# Mutating a nanobody against an RNI-like protein

The target, an RNI-like protein from Pseudocohnilembus persalinus: MSDESSMYISNGIKELKNLINLNLKLSSNQISDQGAKYISEGIKKLKNLTNLNLDLSVNRISDQGAEYISEGIKESKNLTDLNLNFKYCKISEQFAKHISDITQGWEIFNNQVMSQ

The starting nanobody (VHH): EVQLVESGGGLVQPGGSLRLSCAASGRTSSIKAMAWFRQAPGQEREFVAGIIFLGDRTLYADSVRGRFTNSRDNSKNTLYLQMNSLRAEDTAVYYCAAKVSSSGQLVDEAEAYDYWGQGTLVTVSS

Predicted structure:
């Protein structure tokens, strides 16, 4: 149901085409990489988005799901402020550094090494 | 406390090229975007080109797309505007601007920018 909820959130976001600020608190929802993909697709549609706070902590997201999120962020061409939280997910330390590098040192909340 | 100093303006013939520079100093690590705006006499200030530091993304007004190139150096303290194929309608005072705020204003809007240079005049004469 958590990935299905992510699909509904994505569909709702897509209708808010003029949205400039998005704050999603989705911690502890058992969201998988598929749920992350749905969220990414919703974010891609927000062409006016300038500020994104996305808390995906304590979920089941792996490096693949984080890559989906990164792709959605890249498509948000007006985005100037980003806070991304993957703590206590299944994201490798190496991939967390990769995401930090492609955002050019913007504040990416580090991932917990021991996400179980 | 960001200071911006433009240079490189001048007189150029139609079809010519000119390169503007904007040197940023002060608390430059807080800058989230930089842009060029221009203002011709009797006109409102208009967006020309911008760079969002997140992902080094460039944006251009339709009137300059394909002719102007916005870039910055590896130190990220200097913004450049390479202007090619210049036309009389490009005549204006060109302003450099820097955004440090987390406001939700779009980067092609002057209201998004907290710091402004004094401007440099570009004249394209026939």
């Amino acid at each position: 149901m958590s990935d299905e909820s992510s699909m509904y959130i994505s569909n709702g976001i897509k209708e808010l085409k003029n949205l400039i600020n998005l704050n999603l608190k989705l911690s502890s929802n058992q969201i998988s990489d598929q749920g992350a993909k749905y969220i990414s697709e919703g974010i891609k549609k927000l062409k006016n988005l300038t500020n994104l706070n996305l808390d995906l902590s304590v979920n089941r997201i792996s490096d693949q799901g984080a890559e989906y999120i990164s792709e959605g962020i890249k498509e948000s061409k007006n985005l100037t402020d980003l806070n991304l939280n993957f703590k206590y997910c299944k994201i490798s330390e190496q991939f967390a550094k990769h995401i930090s590098d492609i955002t050019q040192g913007w504040e990416i909340f580090n991932n917990q090494v021991m996400s179980q | 406390e960001v200071q911006l100093v433009e240079s490189g303006g001048g007189l150029v013939q139609p079809g010519g090229s000119l390169r503007l520079s904007c040197a940023a100093s002060g608390r430059t690590s807080s800058i989230k975007a930089m842009a060029w705006f221009r203002q011709a006499p009797g006109q409102e200030r208009e967006f020309v080109a911008g760079i969002i530091f997140l992902g080094d993304r460039t944006l251009y007004a339709d009137s300059v797309r394909g002719r102007f190139t916005n870039s910055r150096d590896n130190s990220k303290n200097t913004l450049y505007l390479q202007m090619n194929s210049l036309r009389a309608e490009d005549t204006a005072v060109y302003y450099c601007a820097a955004k440090v705020s987390s406001s939700g204003q779009l980067v092609d809007e002057a209201e998004a920018y907290d710091y402004w240079g004094q401007g440099t005049l570009v004249t394209v004469s026939s």

Residues are numbered sequentially along each chain, not by an antibody scheme. All structures and rankings here were computed rather than measured.

The site spanned the target's strand residues N51, D81 and L82, adjacent loops and parts of nearby helices. In the starting model, the nanobody's CDR1 formed a salt bridge from K32 to target D81. In CDR2, I52 lay against target N78 and T80, while L54 met target L79, L82, T103 and W106. In CDR3, S102 hydrogen-bonded to target N51 and D81. Each round mutated the best design so far, called the parent sequence.

## Round 1: V107N

V107N, in CDR3, ranked lower than the parent sequence and was dropped. The valine had only grazed target N78 and T80, and the variant could not be placed reliably on the target. So little contact hardly explains the loss; perhaps the nonpolar side chain helped support its own loop.

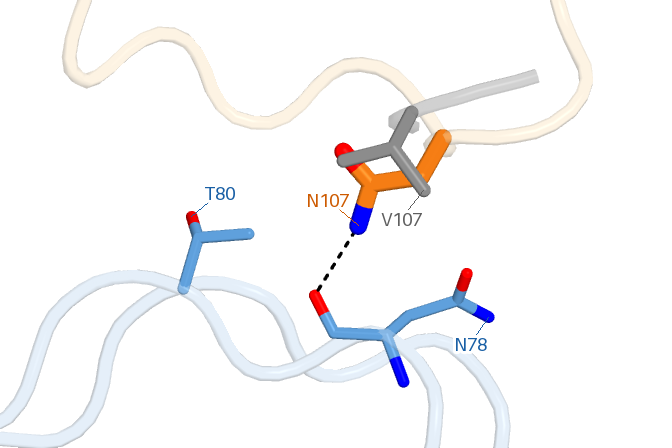
V107N beside target N78 and T80, with the old side chain gray, the new one orange and target residues blue. Throughout, dashed lines are the polar contacts of just the one model drawn; the discussion ignores those that don't recur across predictions.

## Round 2: D56G

With D56G, in CDR2, the ranking was essentially unchanged, and the parent sequence stayed. The aspartate had brushed target Q104, whereas glycine made no persistent contact. Framework R72 also lost its hydrogen bond to that glutamine, so neither interaction seemed to matter much.

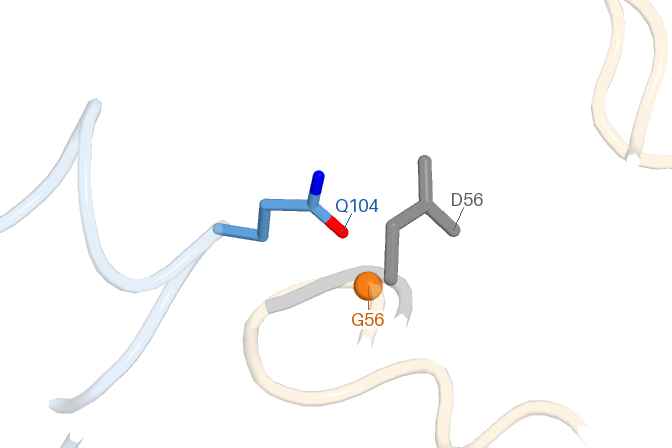
D56G near target Q104.

## Round 3: L54I+D56H+S103N

L54I+D56H+S103N ranked lower and was discarded. No dependable pose emerged. Of the replaced residues, only L54 had been well engaged, against target L79, L82, T103 and W106. Isoleucine branches closer to the backbone and may have fitted that patch poorly, but the mutations were not tested separately.

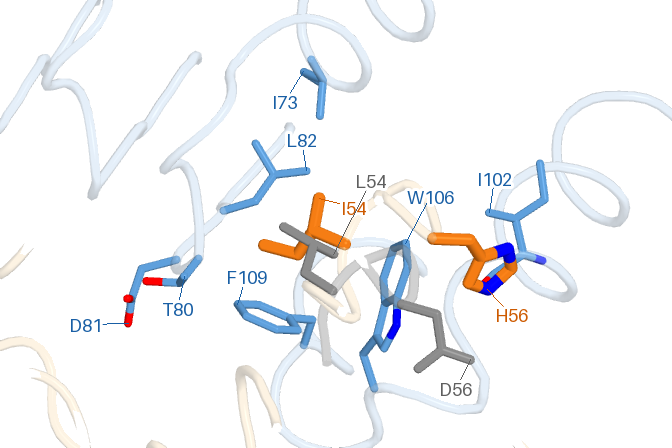
L54I and D56H among target I73, T80, D81, L82, I102, W106 and F109.

## Round 4: S103H+L106F

The CDR3 pair S103H+L106F ranked higher and became the parent sequence. Histidine at 103 remained peripheral, just reaching target N51. Phenylalanine at 106 kept the leucine's contacts with target N48 and N78 and added T50. A broad ring lying across these small polar side chains plausibly helped, although its effect was not isolated. The gain came despite the loss of the R72 hydrogen bond to target Q104 and of K99's contact with target T80.

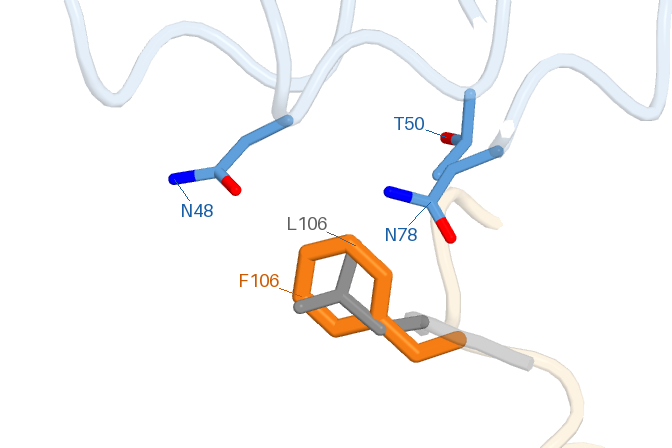
L106F against target N48, T50 and N78.

## Round 5: V107N

On the new parent sequence, V107N ranked far lower and was rejected. The valine had made only glancing contact with target T80, yet asparagine again left no trustworthy pose. The repeat suggested a role in shaping CDR3, which the target contacts could not confirm.

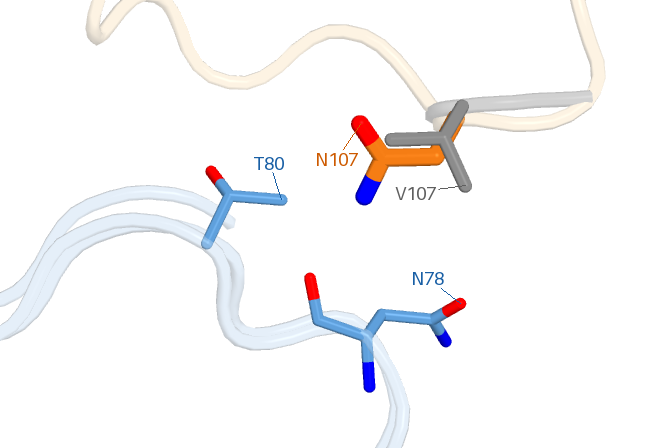
V107N laid onto the earlier design's pose, near target N78 and T80.

## Round 6: G55F+D56G+T58H

G55F+D56G+T58H, all in CDR2, ranked higher, and the mutations were carried forward together. Glycine at 55 had scarcely reached target I102, but phenylalanine settled against I73, K74, I102 and T103. These helical residues, including the aliphatic stem of the lysine, offered a largely nonpolar surface suited to a ring. G56 only skimmed target Q104, and position 58 had no stable contact before or after.

Elsewhere, nanobody K32 gained contact with target W106, and nanobody F106 with target I20. F55 was the likeliest contributor, though this round could not apportion credit.

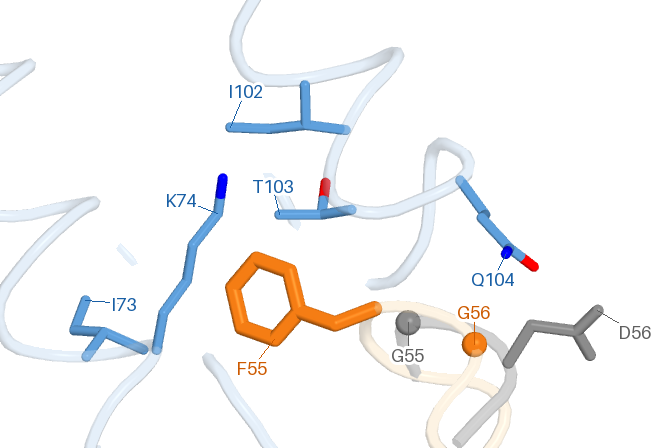
G55F and D56G with target I73, K74, I102, T103 and Q104.

## Round 7: G104Y

The CDR3 mutation G104Y ranked far lower and was not kept. The glycine had sat lightly against target I20, T50 and N51. Tyrosine pressed on I20 alone, and nanobody K32 lost target W106. The loop may have needed glycine's small size or backbone freedom to lie close to the target.

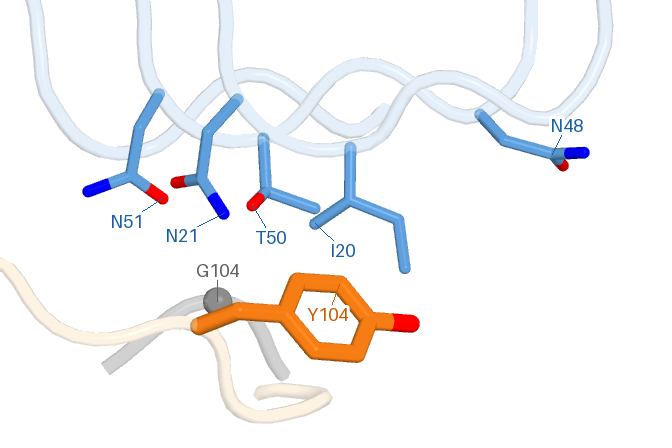
G104Y near target I20, N21, N48, T50 and N51.

## Round 8: F106S

F106S ranked far below the parent sequence, which was retained. The nanobody's phenylalanine had covered target I20, N48, T50 and N78, and serine held none of them. Nanobody K32 and L54 also lost target W106. Although much of this patch was polar, it apparently needed a side chain large enough to cover it, as leucine had partly done.

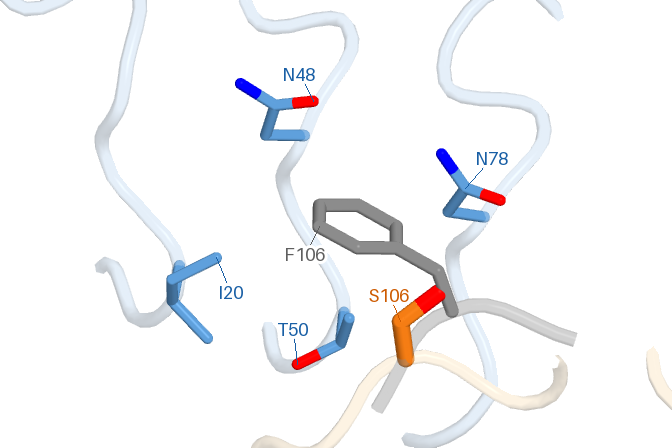
F106S with target I20, N48, T50 and N78.

## Round 9: F53K

F53K, in CDR2, ranked higher and gave the next parent sequence. Phenylalanine had only brushed target Q104, whereas lysine lay against both Q104 and W106. Its long, flexible chain may have suited the tryptophan surface while leaving the charge exposed.

The pose also shifted. Nanobody I31 and I51 took up contact with target W106 as K32 and L54 released it, and L54 gained target D81. The benefit may therefore have come partly from reseating the nanobody.

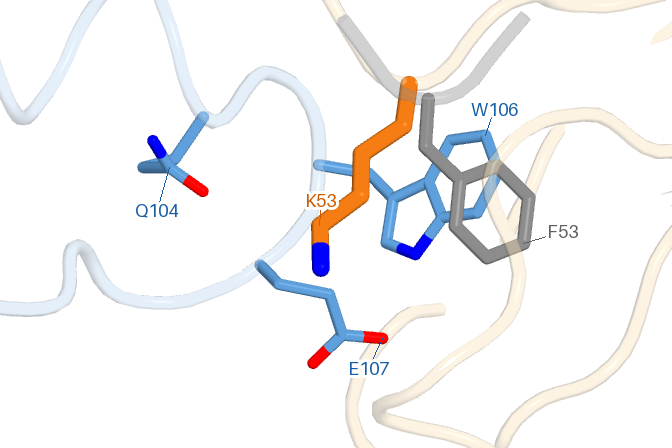
F53K beside target Q104, W106 and E107.

## Round 10: F55S

Introducing F55S left the design ranked far lower, and it was set aside. The ring's contacts with target I73, K74, I102 and T103 vanished, and serine just grazed K77. Nanobody I31 lost target W106, and L54 lost target T80 and D81. New hydrogen bonds from nanobody R57 to target N78 and the K77 backbone did not compensate. This single mutation supported the view that nonpolar bulk at 55 anchored CDR2.

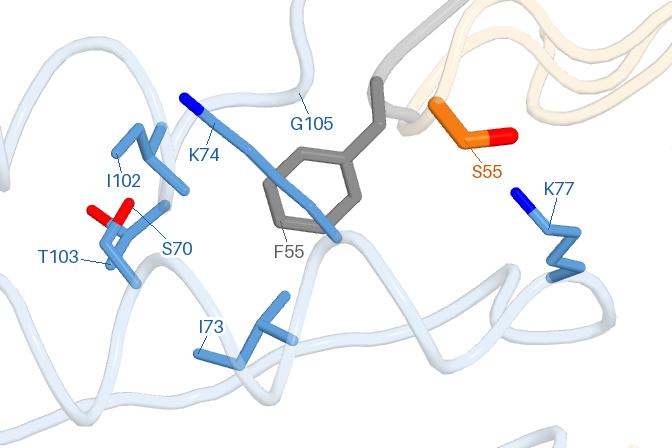
F55S among target S70, I73, K74, K77, I102, T103 and G105.

## Round 11: I31T+F55M

I31T+F55M ranked lower and did not replace the parent sequence. Threonine in CDR1 still met target W106. Methionine kept target I73, K74 and I102 but missed T103. Nanobody H58 gained a hydrogen bond to target E107, while L54 lost target T80 and D81, and K99 lost T80. A flexible methionine may have filled the patch less well than a ring, though I31T could have shared the cost.

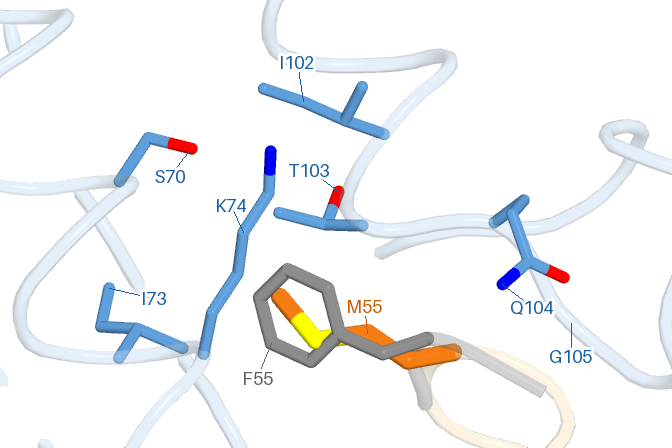
F55M with target S70, I73, K74, I102, T103, Q104 and G105.

## Round 12: K32P+I51Y+F55Y

The combination K32P+I51Y+F55Y ranked far lower and was abandoned. Proline touched target T80 but gave up the salt bridge to D81. Tyrosine at 51 lost the isoleucine's contact with target W106 and only skimmed Q104. Tyrosine at 55 hydrogen-bonded to the side chain and backbone of target S70 and kept K74, I102 and T103, but lost I73.

The pose moved, parting nanobody I31 from target W106 and L54 from target T80 and D81. The missing salt bridge was a plausible cause, but no mutation could be singled out.

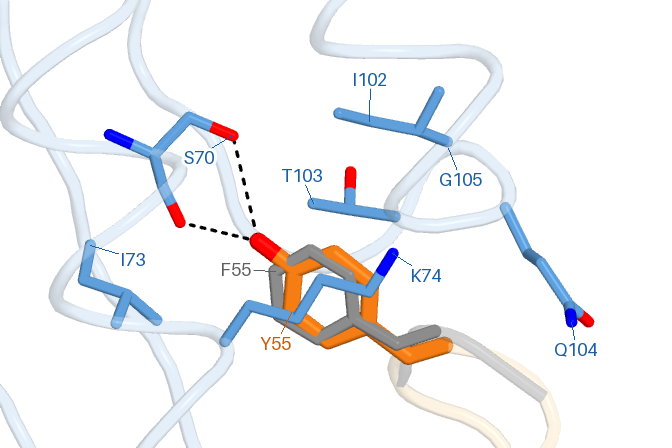
F55Y with target S70, I73, K74, I102, T103, Q104 and G105.

## Round 13: L54W+F55N+H103D

L54W+F55N+H103D ranked far lower, so the parent sequence stood. No convincing pose was found. L54 had nestled among target L79, T80, D81, L82 and T103, where tryptophan may have been too large. Asparagine removed the neighboring ring from the helical patch, and aspartate replaced a histidine that had barely reached target N51. The CDR2 mutations seemed the likelier causes.

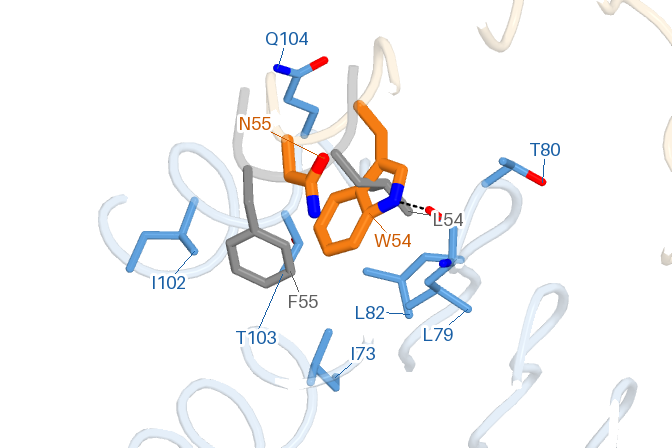
L54W and F55N among target I73, L79, T80, L82, I102, T103 and Q104.

## Round 14: K53W+K99R+E109V

For K53W+K99R+E109V the ranking fell far lower, and none of the mutations was retained. The complex could not be modelled with confidence. K53 had rested on target Q104 and W106, and K99 on target T80, while nanobody E109 had no lasting contact. Lysine had already outranked an aromatic residue at 53, so tryptophan may have fitted poorly, but the CDR3 mutations could also have disturbed their loop.

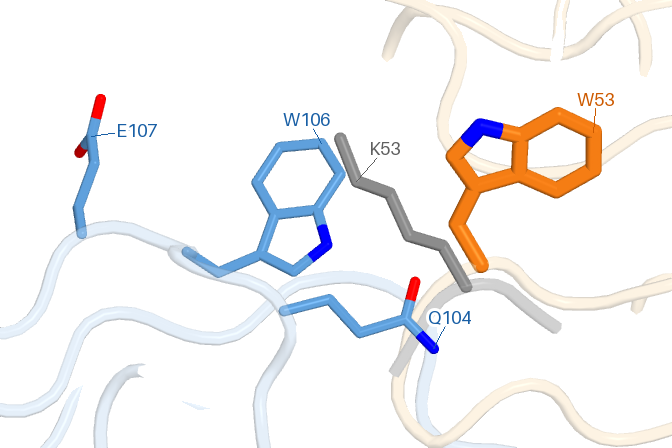
K53W near target Q104, W106 and E107.

## Round 15: I31L+R57L+S102D

I31L+R57L+S102D ranked far lower and was also dropped. Its pose was too uncertain to read. I31 had contacted target W106, and R57 had hydrogen-bonded to the target K74 backbone while lying against the like-charged K77. Leucine at 57 would relieve that repulsion but forfeit the bond. S102 had hydrogen-bonded to target N51 through its backbone and also to D81, which an aspartate would probably repel. These effects could not be separated.

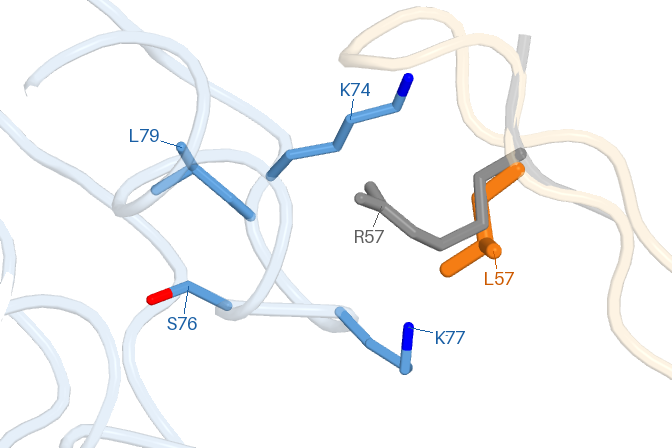
R57L laid onto the earlier design's pose, beside target K74, S76, K77 and L79.

## The final design

The best design came from round 9 and carried F53K+G55F+D56G+T58H+S103H+L106F: EVQLVESGGGLVQPGGSLRLSCAASGRTSSIKAMAWFRQAPGQEREFVAGIIKLFGRHLYADSVRGRFTNSRDNSKNTLYLQMNSLRAEDTAVYYCAAKVSSHGQFVDEAEAYDYWGQGTLVTVSS

It ranked far higher than the start, with moderate confidence in the predicted interface. Its framework also took part, with R72 and N74 lying against target W106 and N74 hydrogen-bonding to that residue's backbone.

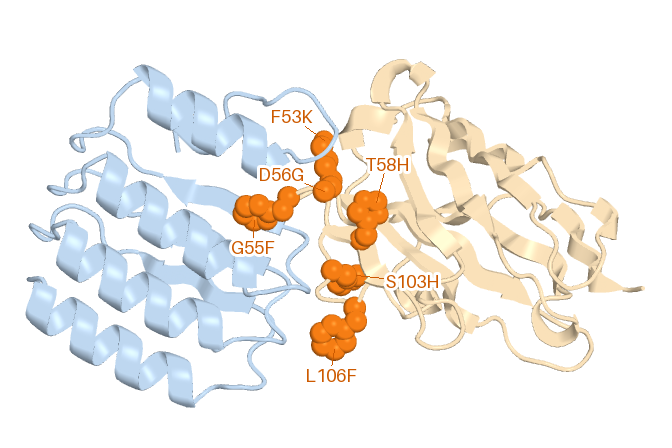
The final complex, with the target pale blue, the nanobody pale orange and side chains that differ from the start as orange spheres.

## What this target wants

The predictions favored phenylalanine at two nanobody positions: 55, against target I73, K74, I102 and T103, and 106, across target I20, N48, T50 and N78. Serine at either was very costly. They also favored lysine over phenylalanine at 53, beside target Q104 and W106.

Less directly, since these positions changed only in combinations, they favored keeping leucine at 54 near target L79 and L82, lysine at 32 and serine at 102 as partners for target D81, and arginine at 57 for the target K74 backbone.

The predictions argued against tyrosine in place of the nanobody's G104 and asparagine in place of its V107, even though both original residues barely met the target. New hydrogen bonds did not rescue designs that gave up close packing.